Scientist: The target is a bacterial DUF4258 domain-containing protein: MIKPEELRKLCTDDTIYLTQHYLLRMRERGIKYQDIKTVLLNGDIIEQYEDDTPFPSCLVMGLTISGKFLHVVCGIGNGLIHVITAYYPSLDKFEDDYKTRKGR

The starting binder is a nanobody: QWQLVESGGGLVQAGGSLRLSCTASGFTVSDYDMGWYRQTAGNEREWVAFIFGYGGTFYADSVKGRFTISRDNAKNTVYLQMNSLKPEDTAVYYCATKVSPGDDDGSWGQGTPVTVSS

Here is the predicted structure of the unmutated complex.
Amino acid sequence: MIKPEELRKLCTDDTIYLTQHYLLRMRERGIKYQDIKTVLLNGDIIEQYEDDTPFPSCLVMGLTISGKFLHVVCGIGNGLIHVITAYYPSLDKFEDDYKTRKGR
Amino acid sequence: QWQLVESGGGLVQAGGSLRLSCTASGFTVSDYDMGWYRQTAGNEREWVAFIFGYGGTFYADSVKGRFTISRDNAKNTVYLQMNSLKPEDTAVYYCATKVSPGDDDGSWGQGTPVTVSS
Repeated sequence: MIKPEELRKLCTDDTIYLTQHYLLRMRERGIKYQDIKTVLLNGDIIEQYEDDTPFPSCLVMGLTISGKFLHVVCGIGNGLIHVITAYYPSLDKFEDDYKTRKGR
Repeated sequence: QWQLVESGGGLVQAGGSLRLSCTASGFTVSDYDMGWYRQTAGNEREWVAFIFGYGGTFYADSVKGRFTISRDNAKNTVYLQMNSLKPEDTAVYYCATKVSPGDDDGSWGQGTPVTVSS
């Protein structure tokens, strides 16, 4: 289970890791690195993925610098935050709070 | 267009060694986090090892100290060196890019079977 204080401790440019593939995907989605960093620093962990590999991950929800809701999936391992993906959430899958998944 | 091809599997005696290879085409392996998984009959695939783009490696507890994941960027290839093999390591081994809960961009190879006889 990832704790918010772990994220805040590791939320630096030297300890946040993204793949080159994901950097390109962020550009396609119009998501800036600084927005991901702001969400990791100030956002809420809204889901925990204890069974993810190689280490557990979580879903963080927060606001971009411009005030949009952003979801960031990340894990903590080897002294780094591993950013797995980020996206602007949709009401198709989430309630109006952008934190609670809709049932199906 | 994007392909991962595993090779190097086969039959080996317990205590022996094999080296699996995973060669990518259509993308550069160092741009991704890469991993090995394995699957036995009637079970879900289980994670074995990962190598991250920055070079860091992680292993499942069942293989730590026996298996080593590595990467040769010039050959666009990821390896799994398997030492001190046990009959319980018998499985089909798959190479894959990391797949996250919120992203479907993963790619998998077709698998290479490994049989470890007692």

Where do they meet?

Colleague: Every structure and binding effect here is computed, not measured. Numbering is sequential along each chain, without an antibody scheme.

The binder's CDR1 loop meets target Tyr17 on a strand and Gln20 and His21 on a helix. CDR2 also reaches target Tyr17, and its aromatic rings cover the target's loop residues Pro54 and Phe55 and strand residues Leu80 and His82. CDR3 touches target Tyr49, Ile84 and Thr85, and forms salt bridges with target Asp52 and Arg25.

Scientist: The first round is Y32N in CDR1. The binder's Tyr32 rests against target His21 and hydrogen-bonds to it. What happens?

Colleague: The mutation is predicted to be tolerated, with no real gain, so the starting design stays. Asn32 touches target His21 without the hydrogen bond, and the binder's framework Trp2 joins it there, perhaps compensating.

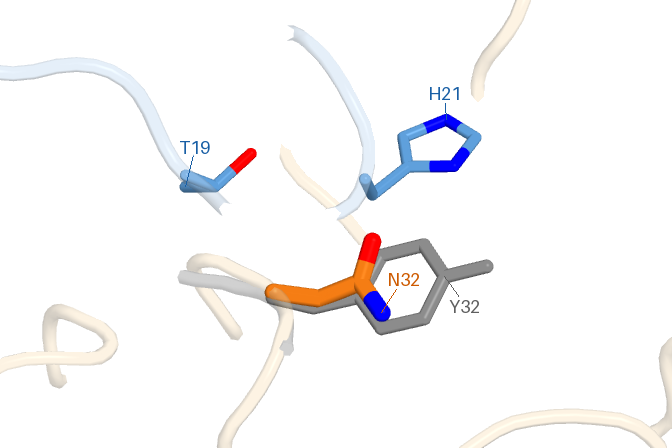
Y32N beside target Thr19 and His21, with the old side chain gray, the new one orange and target residues blue. Only one of the repeated predictions is pictured each time, with dashes for its possible hydrogen bonds; some don't hold up in repeat predictions, and the text doesn't count them.

Scientist: What about K98P in CDR3? Lys98 makes a salt bridge with target Asp52 and a hydrogen bond to the backbone of target Thr53.

Colleague: It is predicted to impair binding and is dropped. The variant cannot be placed reliably on the target. Proline can make neither side-chain interaction and may also distort the loop.

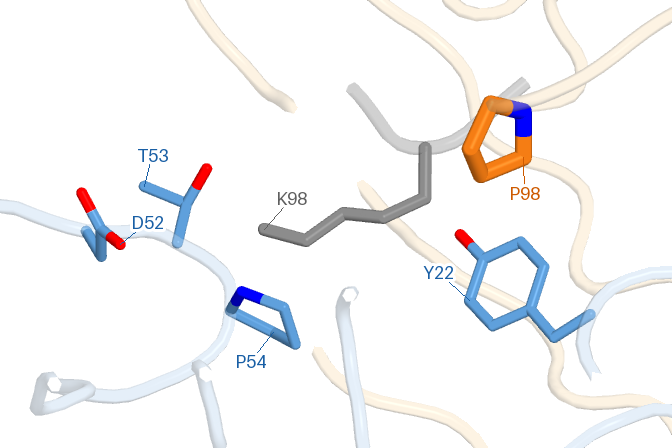
K98P with target Tyr22, Asp52, Thr53 and Pro54.

Scientist: In CDR2, Phe50 lies against target Pro54. How does F50V fare?

Colleague: Predicted affinity increases, making this the best design so far. Val50 still touches target Pro54, although binder Lys98 loses its salt bridge. The contacts don't explain the gain; a smaller side chain may simply fit more comfortably.

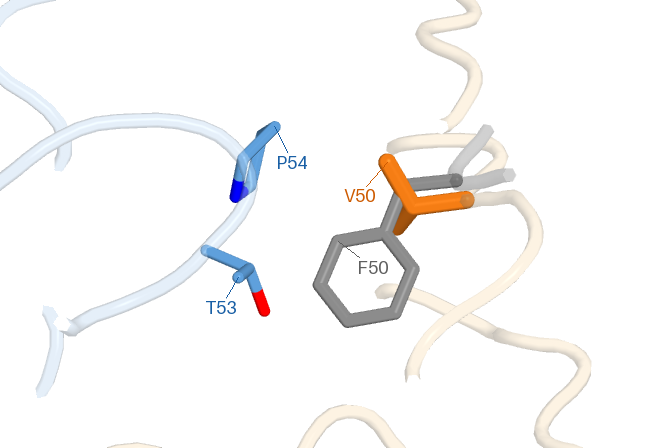
F50V with target Thr53 and Pro54.

Scientist: And V50W, replacing that valine against target Pro54?

Colleague: Tryptophan is inferior by the score, so Val50 stays. No dependable binding arrangement emerges. With valine ahead of both aromatic residues, space here is probably limited.

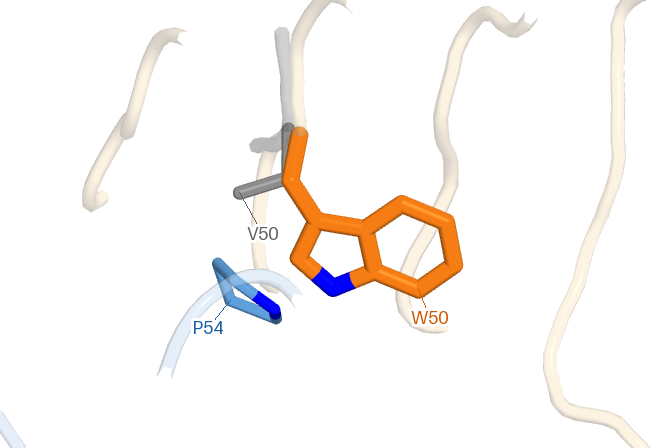
V50W with target Pro54.

Scientist: Next come D33Y and G53F together. The binder's Asp33 hydrogen-bonds to target Tyr17, as does the backbone of binder Gly53.

Colleague: The pair is predicted to be severely damaging and is discarded. The binder's placement becomes uncertain. The added rings might crowd target Tyr17, but neither mutation can be blamed individually.

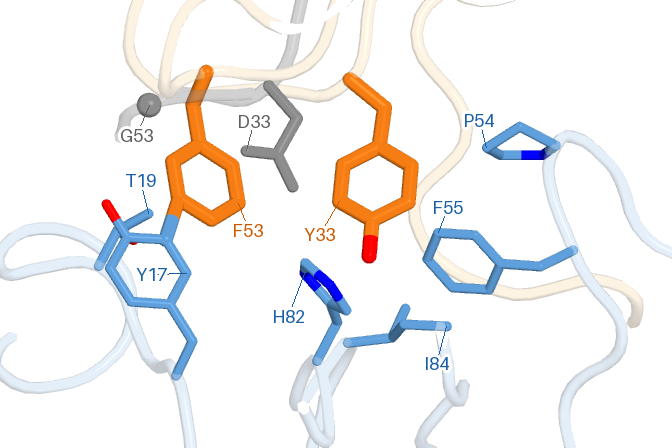
D33Y and G53F with target residues including Tyr17, Thr19, Phe55 and His82.

Scientist: In CDR3, Pro101 now touches target Tyr49 and Asp52. What does P101F do?

Colleague: Predicted affinity is about unchanged, and proline stays. Phe101 reaches target Tyr49, Val73 and Thr85, while CDR2 gains contacts with target His82 and Gly77. However, binder Ser100 leaves target Ile84, and binder Asp105 loses its salt bridge to target Arg25. The gains and losses may cancel.

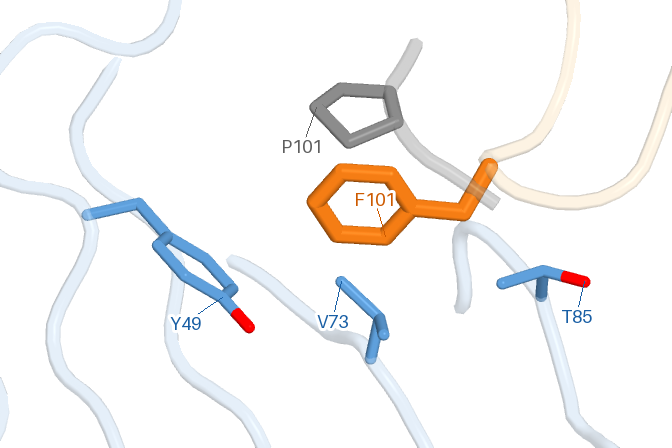
P101F with target Tyr49, Val73 and Thr85, the old binder superimposed on the new pose.

Scientist: The binder's Lys98 still hydrogen-bonds to the backbone of target Thr53. What about K98E?

Colleague: That is predicted to diminish binding, so lysine remains. The new contacts are uncertain, but glutamate cannot donate that hydrogen bond and might be repelled by target Asp52.

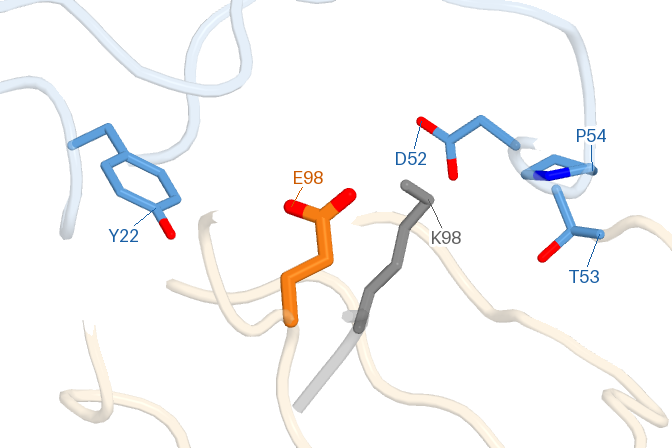
K98E overlaid on the earlier pose, with target Tyr22, Asp52, Thr53 and Pro54.

Scientist: This round combines Y32F and F52V. Binder Tyr32 hydrogen-bonds to target His21, and Phe52 in CDR2 sits against target Pro54, Phe55 and His82.

Colleague: Predicted affinity decreases, and neither is kept. Phe32 still touches target His21, but Val52 only grazes target Tyr17, and binder Pro101 loses contact with target Asp52. Removing the ring at position 52 is a plausible cause, though it isn't tested alone.

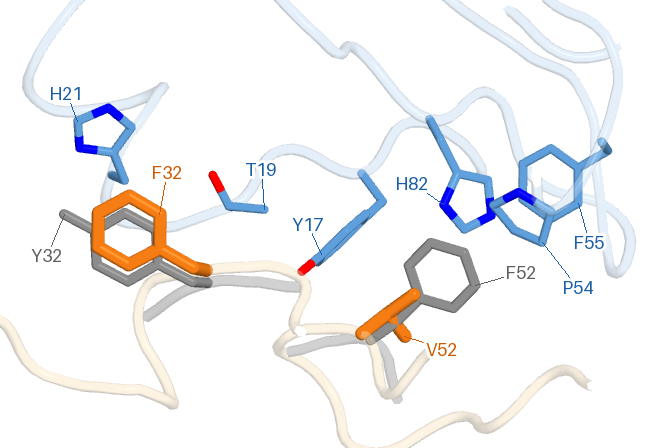
Y32F and F52V with target Tyr17, His21, Pro54, Phe55 and His82.

Scientist: How about D33L alone, replacing the aspartate that hydrogen-bonds to target Tyr17?

Colleague: It is predicted to be damaging, and Asp33 stays. The modelled complex is too uncertain to read. Leucine is roughly similar in shape but cannot accept a hydrogen bond, which suggests the polar group matters.

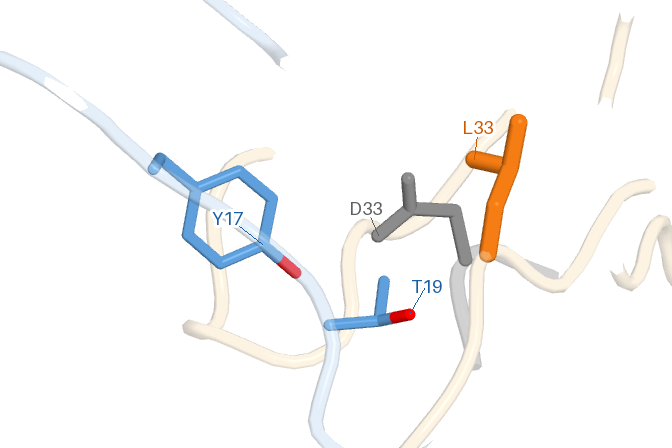
D33L overlaid on the earlier pose, with target Tyr17 and Thr19.

Scientist: And D33H, at that same contact with target Tyr17?

Colleague: Predicted affinity decreases sharply, so it is rejected, again without a trustworthy placement. Histidine can form hydrogen bonds, so polarity alone seems insufficient. Aspartate's size, geometry or charge may be needed.

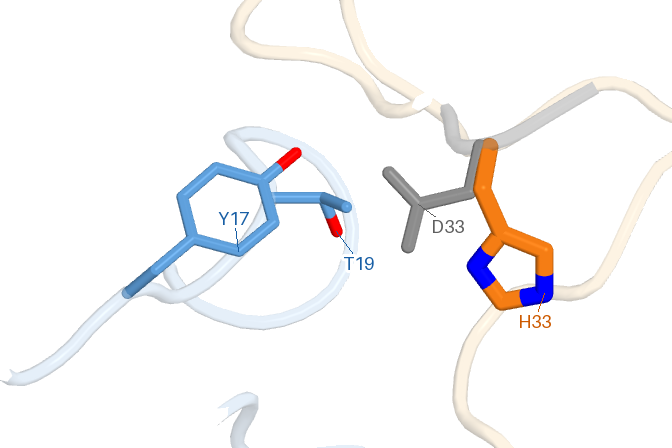
D33H overlaid on the earlier pose, with target Tyr17 and Thr19.

Scientist: Now D31S with Y32H. Binder Asp31 touches target Gln20 and shares a backbone-to-backbone hydrogen bond with target His21, which is also the partner of binder Tyr32.

Colleague: Together they are predicted to be tolerated, leaving the best design so far unchanged. Ser31 keeps the backbone bond and hydrogen-bonds to target Gln20. His32 lacks tyrosine's hydrogen bond but touches target His21, as does binder Trp2, while binder Pro101 leaves target Asp52. A backbone interaction probably makes this stretch forgiving of side-chain changes.

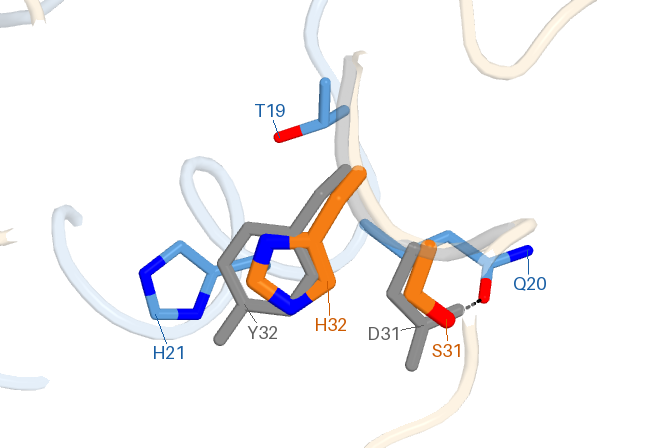
D31S and Y32H with target Thr19, Gln20 and His21.

Scientist: What if Y32H comes with P101R? The tyrosine bonds to target His21, and the proline touches target Tyr49 and Asp52.

Colleague: This pair is predicted to boost binding, and both carry forward. Arg101 keeps the contact with target Tyr49 and forms a salt bridge with target Asp52. Binder His32 and Trp2 meet target His21, CDR2 gains contacts with target His82 and Gly77, and binder Lys98 loses its hydrogen bond. The charge pairing is a likely contributor, but this round doesn't isolate it.

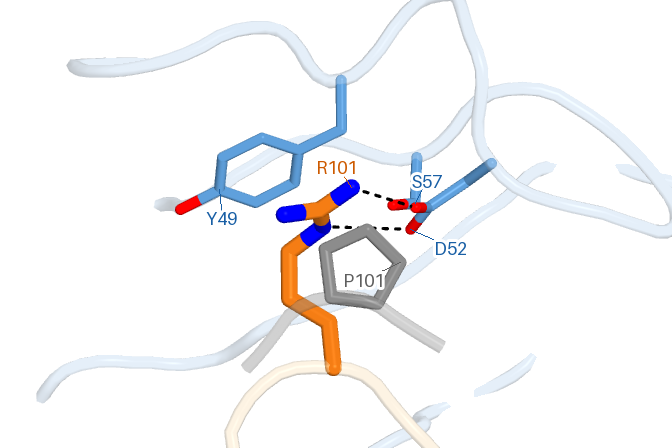
P101R with target Tyr49, Asp52 and Ser57.

Scientist: Next are D33S and F52Y. Binder Asp33 bonds to target Tyr17 and now touches Thr19 too; binder Phe52 contacts target Tyr17, Pro54, Phe55 and His82.

Colleague: The variant is far inferior by the score and is set aside. The binder sits differently, with Tyr52 against target Ile84 and Ser33 just brushing it. Either mutation, or both, may unsettle the arrangement around target Tyr17.

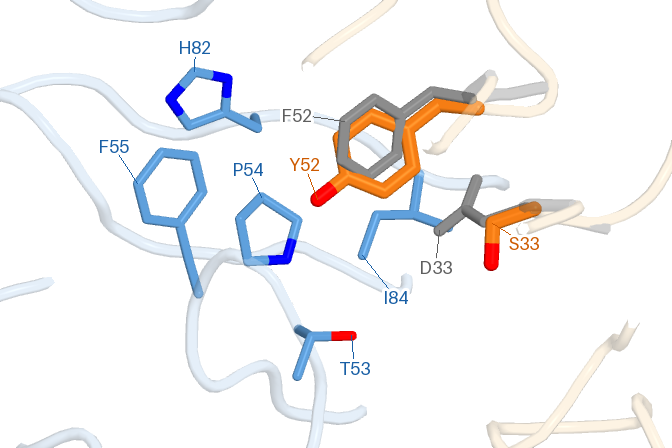
D33S and F52Y with target Pro54, Phe55, His82 and Ile84, the old binder superimposed on the new pose.

Scientist: Binder Arg101 lies against target Tyr49 and pairs with target Asp52. What does R101F give?

Colleague: It is predicted to impair binding, so arginine stays. Phe101 still touches target Tyr49, but the salt bridge goes, along with a hydrogen bond from binder Ser100 to the backbone of target Ile84. Bulk apparently cannot replace the charge.

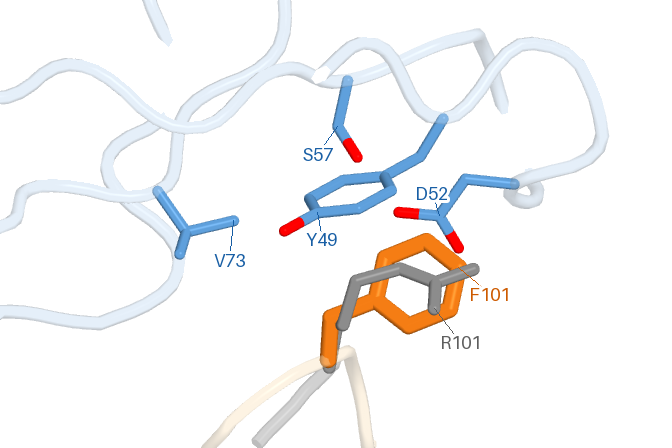
R101F with target Tyr49, Asp52, Ser57 and Val73.

Scientist: In CDR2, Phe58 spans target Pro54, Phe55, Gly77 and Asn78. How does F58V compare?

Colleague: It is predicted to be advantageous and gives the best design so far. Val58 touches only target Pro54 and Phe55. Binder Lys98 now meets target Pro54, binder Arg101 settles against target Asp52, and binder Asp103 forms a salt bridge with target Arg29. Hydrogen bonds to target His82 and Ile84 disappear, as does binder Asp105's salt bridge. The smaller residue may let the interface settle differently.

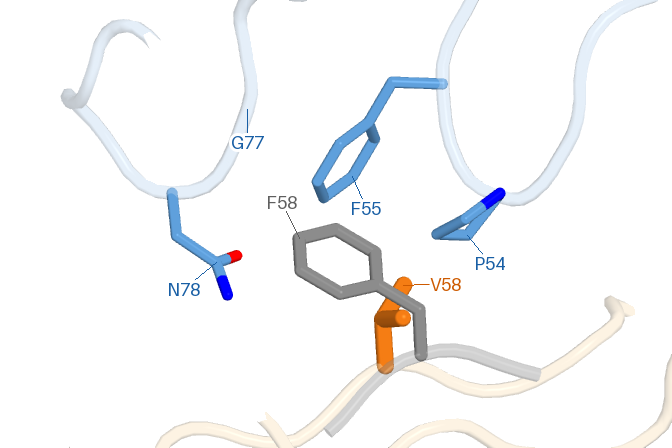
F58V with target Pro54, Phe55, Gly77 and Asn78.

Scientist: Then H32Y with K98R? The histidine touches target His21, and the lysine target Pro54.

Colleague: Predicted affinity decreases, and both are dropped. Tyr32 regains its hydrogen bond, but Arg98 finds no stable partner and binder Trp2 leaves target His21. Binder Arg101 gains a salt bridge with target Asp51 while losing close packing with target Asp52. Position 32 has been permissive, so K98R is the likelier cause, though that is unproven.

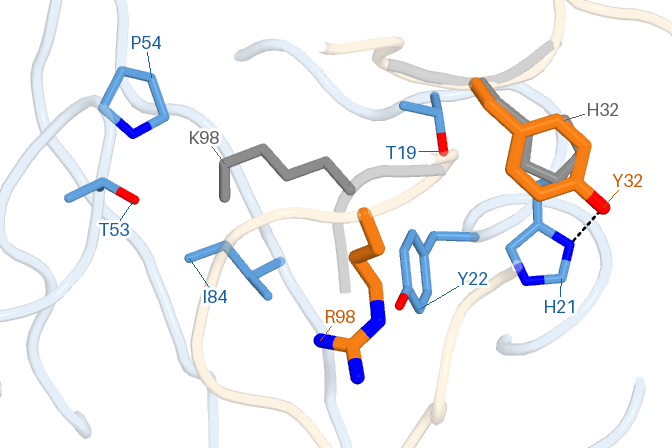
H32Y and K98R with target residues including His21, Tyr22, Thr53 and Pro54.

Scientist: Binder Asp33 still rests on target Tyr17 and hydrogen-bonds to it. What about D33V?

Colleague: It is predicted to diminish binding greatly, so aspartate remains. No credible docking emerges. Valine's side chain cannot make the hydrogen bond, and its branching near the backbone may fit poorly.

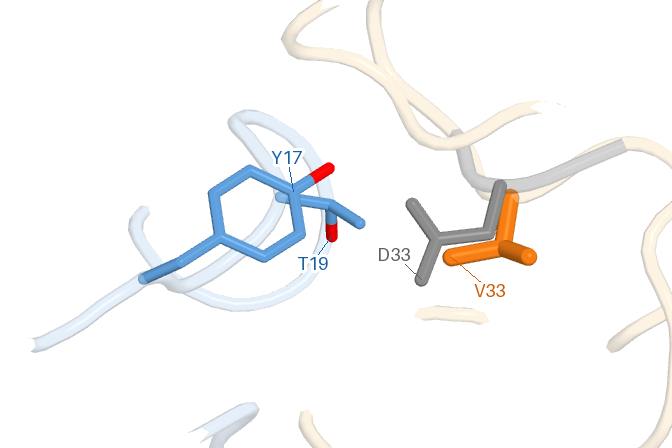
D33V overlaid on the earlier pose, with target Tyr17 and Thr19.

Scientist: And R101P, replacing the arginine that touches target Tyr49 and pairs with target Asp52?

Colleague: Proline is inferior by the score and isn't kept. It touches only target Tyr49. Binder Lys98 takes over the salt bridge to target Asp52, and binder Asp105 engages target His21 and Arg25, while binder Asp103 loses its hydrogen bond to target Thr85. These replacements seem insufficient, supporting a contribution from arginine itself.

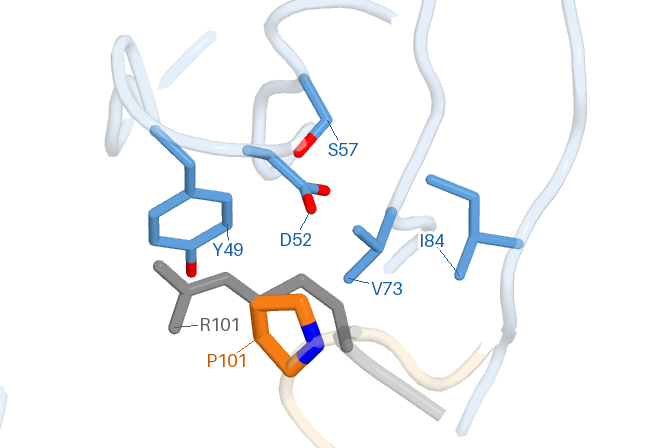
R101P with target Tyr49, Asp52, Ser57, Val73 and Ile84.

Scientist: Which design is best overall?

Colleague: The one carrying Y32H, F50V, F58V and P101R: QWQLVESGGGLVQAGGSLRLSCTASGFTVSDHDMGWYRQTAGNEREWVAVIFGYGGTVYADSVKGRFTISRDNAKNTVYLQMNSLKPEDTAVYYCATKVSRGDDDGSWGQGTPVTVSS

It is far superior to the start by the score, with moderate confidence in its predicted interface.

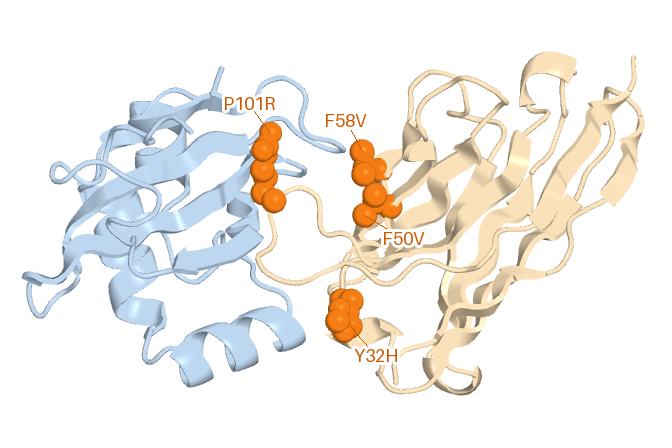
The final complex, with the target pale blue, the binder pale orange and side chains that differ from the start as orange spheres.

Scientist: So what does this target want from a binder?

Colleague: The predictions favor aspartate at binder position 33, hydrogen-bonding to target Tyr17 alongside the backbone of binder Gly53. They favor keeping binder Phe52 against target Tyr17, Pro54, Phe55 and His82, although positions 52 and 53 change only in pairs of mutations. Around target Pro54, compact valines at binder positions 50 and 58 are preferred to aromatic rings.

In CDR3, they favor Lys98 near the target's Pro54 loop and Arg101 against target Tyr49 and Asp52. Binder Asp103 and Asp104 pair with target Arg29 and Arg25 in the final model, but neither is varied. Binder positions 31 and 32 appear more flexible in what they accept.

The predictions argue against aromatic bulk at 50 or 58, proline or glutamate at 98, losing the positive charge at 101 and, above all, replacing Asp33.